Engineer: The target is an EndoU domain-containing protein from Bacillus, possibly just one domain of it: MLDTSLTIGGAFFPKDWNRVQVVDSIKEAYTNRVQIAPNKYVGQTSSGFKVEMIIENGEITTAYPKYTRR

The starting binder is a nanobody: QVQLQESGGGLVQPGGSLRLSCAASGRTDSSIRAGWFRQAPGKGREFVASINLLTGGTDYTDSVKGRFTISRDNAKNTMYLQMNNLKPEDTATYYCARWFSFGRSRSGGSVDHWGQGTQVTVSS

Structure prediction before any mutation:
Amino acid sequence: MLDTSLTIGGAFFPKDWNRVQVVDSIKEAYTNRVQIAPNKYVGQTSSGFKVEMIIENGEITTAYPKYTRR
Amino acid sequence: QVQLQESGGGLVQPGGSLRLSCAASGRTDSSIRAGWFRQAPGKGREFVASINLLTGGTDYTDSVKGRFTISRDNAKNTMYLQMNNLKPEDTATYYCARWFSFGRSRSGGSVDHWGQGTQVTVSS
């Protein structure tokens, strides 16, 4: 399910972002992506957080921000 | 706003080929998916093919697999549908479409922007 990002709290893109800003963030992360599991990738964004992605058969099926609060 | 303009439709004999184009203009920012739907008279609009503009991943309805090829030229903000071995059942108005979806979607309800349509007629 594509629009499965995600849960309450730090798992959502910034609340004041529109759809274009979300898509641009995911595109940036895709360009910078590094594989961390068989179908899972992570990419740094210029917005100060990483985006994790599930990529299967040439499709980004799930994408969500990963905030570093610790 | 995104504006979509189709071209390349026409009349062709069975077994023939056509290449449809869809040029996007206006504020064409980070759209992820683009594709084609078609509608025959008296029928609903049905999914034909789509391409992920970022990854290049494609999706085709079963009846066109092996005959139609979707492609893109991101530099020109244009996508193409190469239609080979055309059959009378391919006769329809073909609409290009763009949407922001992170997975494959074949439903017309998810489409953000539609073109005006181009007629494809396959007849002797």

How does it sit on the target?

Analyst: It has no reliably predicted placement. All structures and binding effects here are computed rather than measured, and may be mistaken. Numbering runs sequentially along each chain, without an antibody scheme.

Engineer: Take the start as the incumbent, the design to beat. What does S30P in its CDR1 do?

Analyst: It is predicted to be neutral, so the incumbent stays. The proline lies against target V20 and V23, with a backbone hydrogen bond to target K27, but those contacts bring no clear advantage over the unplaced serine.

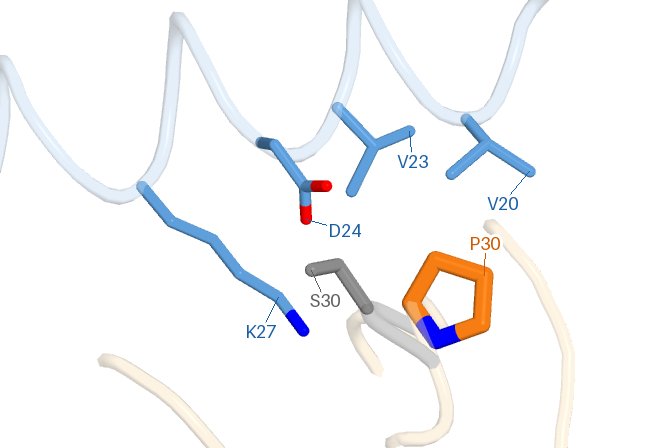
S30P is shown with target V20, V23, D24 and K27, with the old side chain gray, the new one orange and target residues blue. Only one of the repeated predictions is pictured each time, with dashes for its possible hydrogen bonds; only those that persist from model to model count as bonds in the text.

Engineer: What about F102V in CDR3?

Analyst: The mutant is level by the score and is not kept. Neither the aromatic ring nor the smaller valine comes with a dependable pose, so there are no contacts to compare.

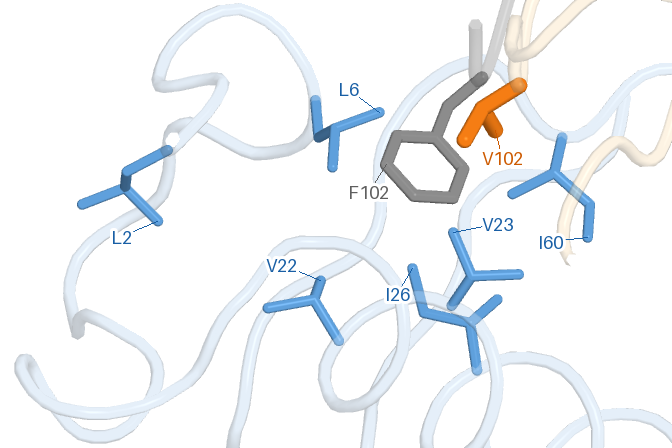
F102V is shown with target L2, L6, V22, V23, I26 and I60.

Engineer: And F100A, in the same loop?

Analyst: That is also predicted to be neutral. The binder's placement is uncertain with or without this ring, and F100 stays.

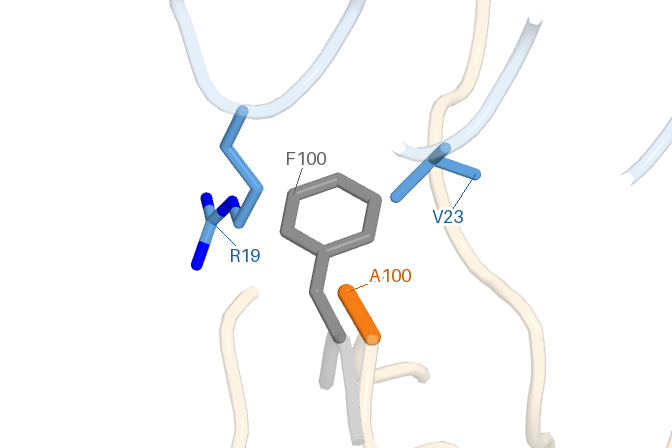
F100A appears with target R19 and V23.

Engineer: What does N52Q do in CDR2?

Analyst: The modelled interface improves greatly, and this mutant becomes the incumbent. The binder now has a defined pose, with Q52 resting against target strand residues E59 and I60 and hydrogen bonding to the latter's backbone. Glutamine's extra methylene probably lets the amide reach a partner that asparagine cannot.

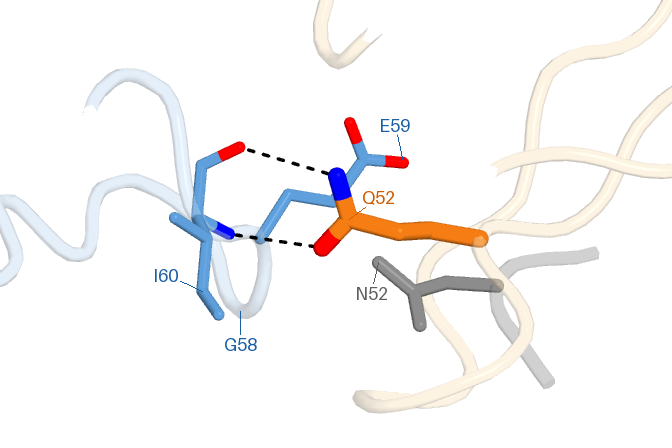
N52Q is shown with target G58, E59 and I60.

Engineer: With Q52 in place, how does F102L fare?

Analyst: It is predicted to be neutral, and F102 stays. The phenylalanine nestles among target I8, I26, I60, T61, T62 and A63, and leucine keeps all but I26. Binder T58 loses its backbone hydrogen bond to target E59, while binder F100 and R104 gain packing against target V22 and E59, respectively. A sizeable aliphatic side chain seems an adequate substitute.

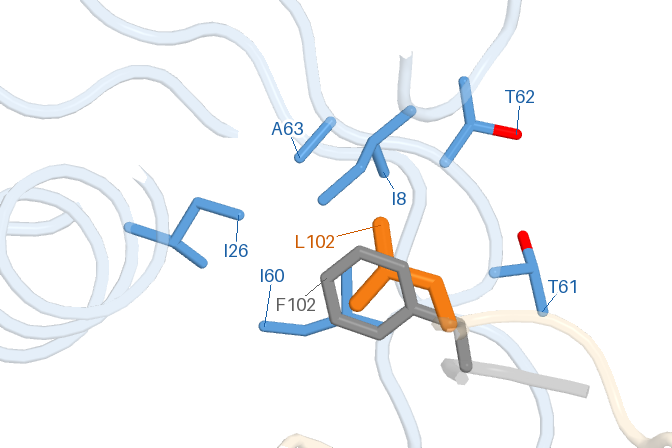
F102L appears with target I8, I26, I60, T61, T62 and A63.

Engineer: What happens with Q52H?

Analyst: The mutant is far inferior by the score. Glutamine's hold on target E59 and I60 gives way to an uncertain placement. Histidine can form hydrogen bonds, but its rigid ring may not reproduce the amide's geometry.

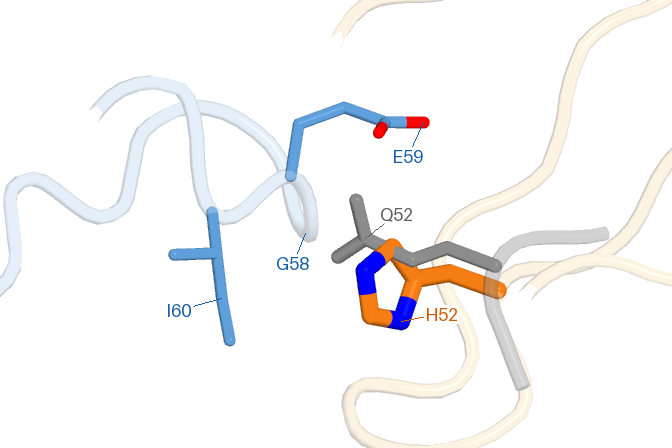
Q52H is shown with target G58, E59 and I60.

Engineer: And F102D?

Analyst: The modelled interface deteriorates sharply. Aspartate gives up the ring's packing and only grazes target S5 and L6. The binder shifts, and its T58 loses the backbone hydrogen bond to target E59. A short, charged side chain probably suits this largely nonpolar patch poorly.

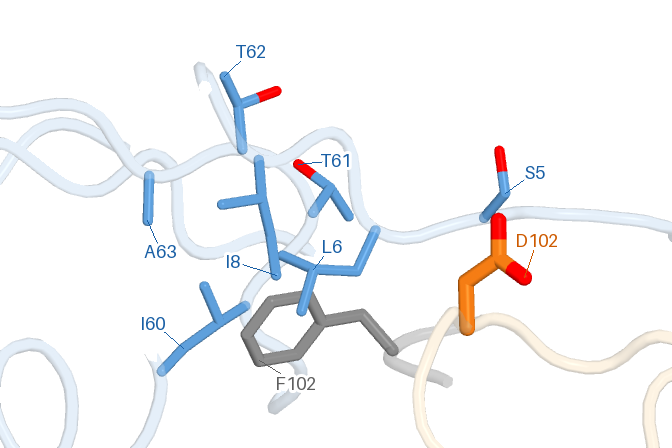
F102D appears with target S5, L6, I8, I60, T61, T62 and A63.

Engineer: How does R104V in CDR3 compare?

Analyst: It is about equal by the score, so R104 stays. Arginine forms a salt bridge with target E59, which valine scarcely reaches. That bridge appears dispensable, perhaps because water competes for both charges.

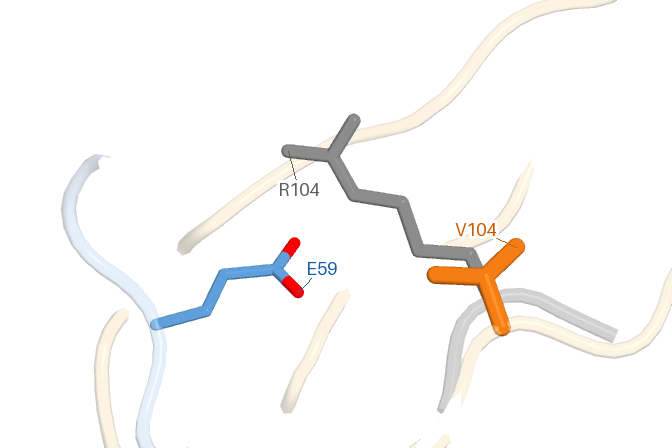
R104V is shown with target E59.

Engineer: What about I32P in CDR1?

Analyst: It is predicted to be strongly deleterious. Isoleucine only brushes target V23, so lost contact hardly explains why the mutant has no reliable pose. Proline restricts the backbone and removes its amide hydrogen, which may distort the loop.

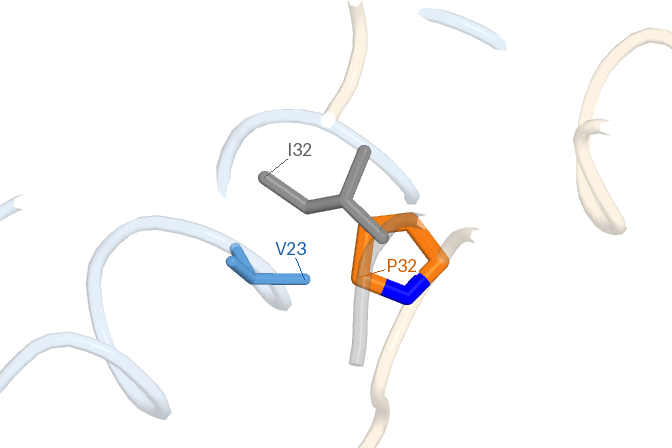
I32P appears with target V23.

Engineer: What does F102Y do?

Analyst: By the score, it is far inferior. Tyrosine still meets target I26, I60 and T61 but loses I8, T62 and A63. New packing of binder F100 against target L2, and binder R104 against target E59, does not compensate. The added hydroxyl may be too polar or bulky for the site.

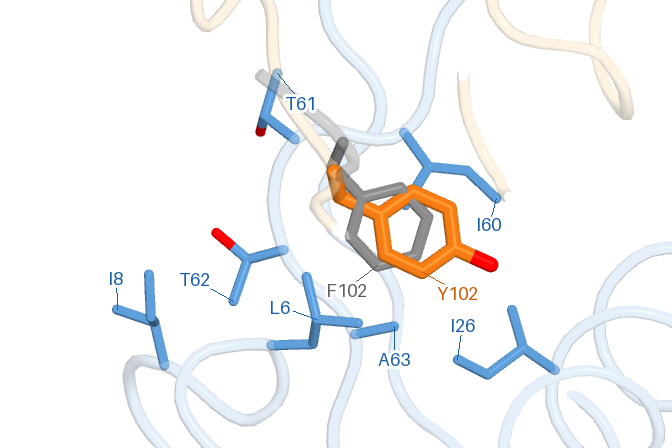
F102Y is shown with target L6, I8, I26, I60, T61, T62 and A63.

Engineer: And the substitution S30V?

Analyst: The modelled interface deteriorates. Both side chains lie against target R19 and V20, and binder R104 even gains packing against target E59, so the contacts do not explain the decline.

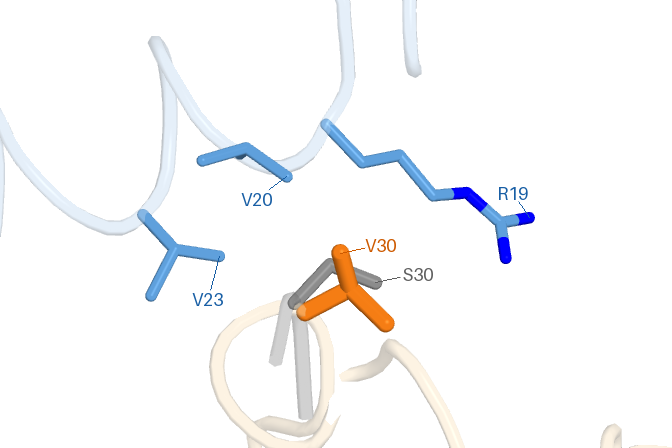
S30V appears with target R19, V20 and V23.

Engineer: How does T55N in CDR2 fare?

Analyst: It is predicted to be highly deleterious. Threonine fits against target Y30, E59 and I60 and hydrogen bonds to the backbone of target G58. With asparagine, the pose becomes uncertain. Polarity alone apparently cannot replace threonine's compact pairing of methyl and hydroxyl.

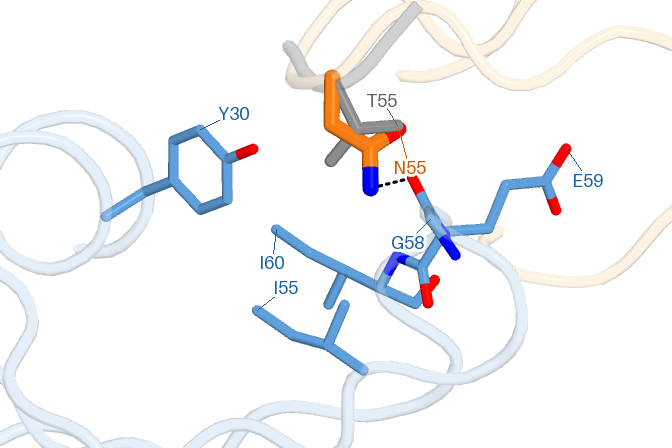
Binder T55N is shown with target Y30, I55, G58, E59 and I60.

Engineer: What about Q52L?

Analyst: This mutant is far inferior by the score. Leucine still touches target E59 and I60, but its side chain cannot make the hydrogen bond. Binder S30, L54 and T55 lose packing against target R19, I26 and E59, respectively, while binder T55 and R104 gain it against target G58 and E59. Glutamine's bond may therefore help seat the surrounding interface.

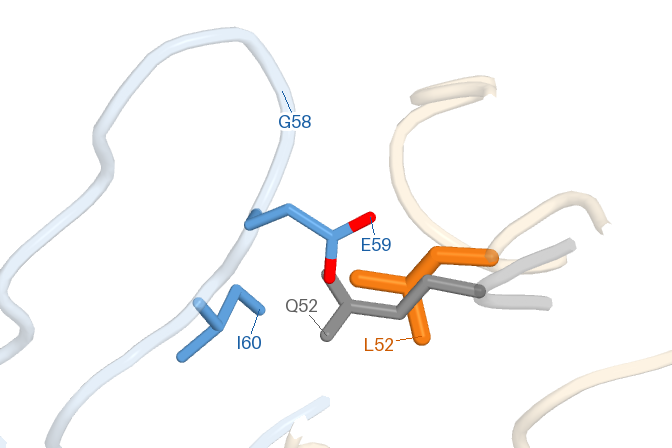
Q52L appears with target G58, E59 and I60.

Engineer: And T55Q?

Analyst: The modelled interface deteriorates severely. No dependable pose replaces threonine's packing and its bond to target G58. As with asparagine, a larger amide probably cannot fit where the small, branched side chain does.

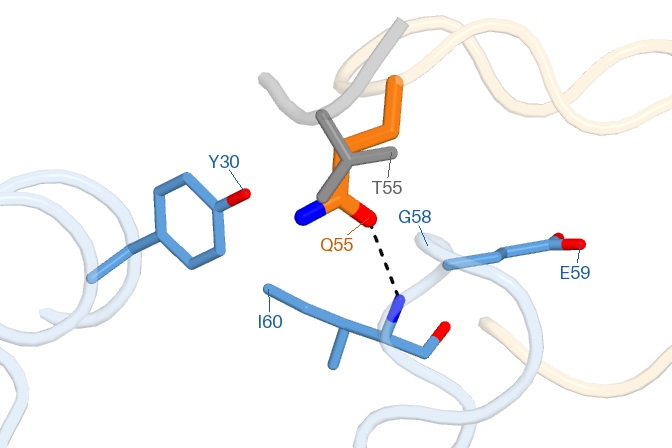
T55Q is shown with target Y30, G58, E59 and I60.

Engineer: What does F100W do?

Analyst: It is predicted to be neutral, so the incumbent still carries only N52Q. Both rings contact target helix residues R19 and V23, and tryptophan trades target L6 for V22. There seems to be room for a larger ring, but no reward.

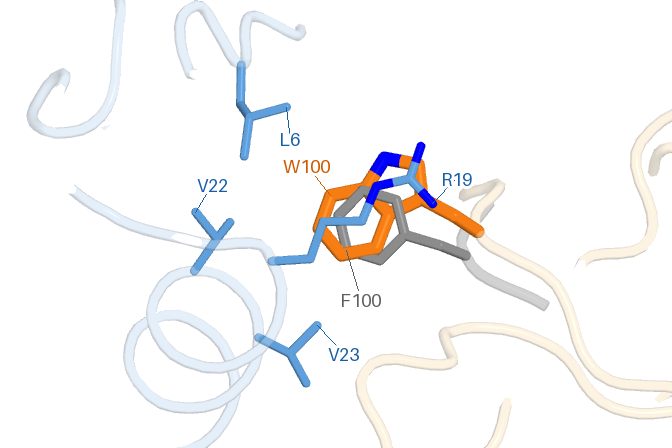
F100W appears with target L6, R19, V22 and V23.

Engineer: How about L54I in CDR2?

Analyst: The mutant is superior by the score and becomes the incumbent. Both isomers rest on target helix residues I26, K27 and Y30, so the contacts alone do not explain the gain. Isoleucine branches nearer the backbone, which might fit more snugly or steady the loop.

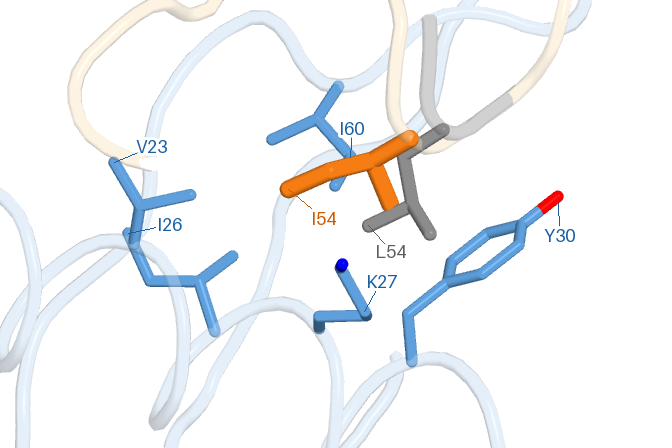
L54I is shown with target V23, I26, K27, Y30 and I60.

Engineer: On that background, what does F102H do?

Analyst: It is predicted to be deleterious. Phenylalanine here contacts target L6, I26, I60, T61, T62 and A63, whereas histidine only skims L6 and T61. Binder F100 also exchanges target L6 for T4. A smaller, more polar ring probably fills the patch poorly.

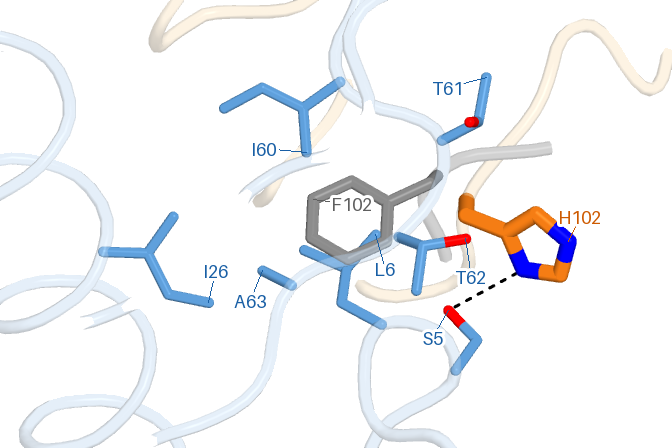
F102H appears with target S5, L6, I26, I60, T61, T62 and A63.

Engineer: And D29G in CDR1?

Analyst: The modelled interface improves, and the substitution is kept. Aspartate touches target V20 but sits near the negative charge of target D24. Glycine makes only glancing contact with target R19, V20 and V23. Relief of repulsion is the likely reason, though added backbone freedom could contribute.

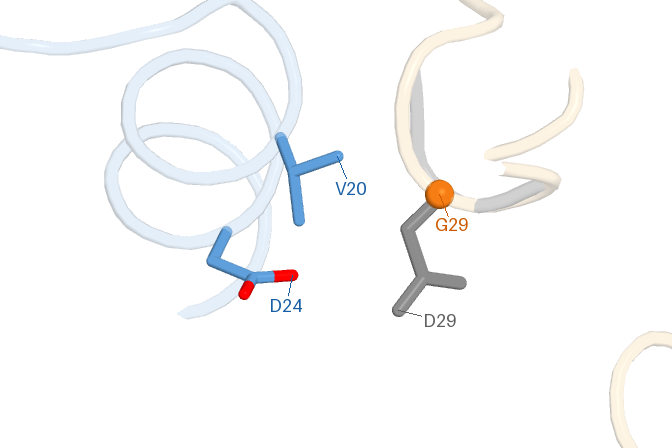
D29G is shown with target V20 and D24.

Engineer: Which design is best overall?

Analyst: The one combining D29G, N52Q and L54I: QVQLQESGGGLVQPGGSLRLSCAASGRTGSSIRAGWFRQAPGKGREFVASIQLITGGTDYTDSVKGRFTISRDNAKNTMYLQMNNLKPEDTATYYCARWFSFGRSRSGGSVDHWGQGTQVTVSS

It is far superior to the start by the score, and its interface is confidently predicted.

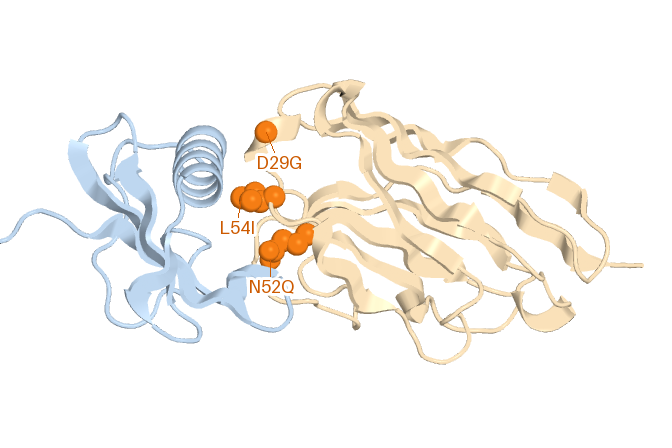
The final complex shows the target in pale blue and the binder in pale orange, with side chains that differ from the start as orange spheres.

Engineer: What does this target want from a binder?

Analyst: The predictions favor precise hydrogen bonds to its backbone beside nonpolar packing across its helix and strand. In CDR2, that means glutamine at 52 to reach target I60, compact threonine at 55 to bond with target G58, and isoleucine at 54 against target I26, K27 and Y30. Binder T58 adds a backbone hydrogen bond to target E59.

In CDR3, they favor phenylalanine or leucine at 102 against target I60 through A63, and accept phenylalanine or tryptophan at 100 on the helix. Binder R33 and R104 form salt bridges with target E59, as binder D112 does with target R19, although R104 appears replaceable and the other two are untested.

The predictions argue against charged or polar groups at binder position 102, amides at 55, asparagine, histidine or leucine at 52, proline at 32, valine at 30, and aspartate at 29 beside target D24.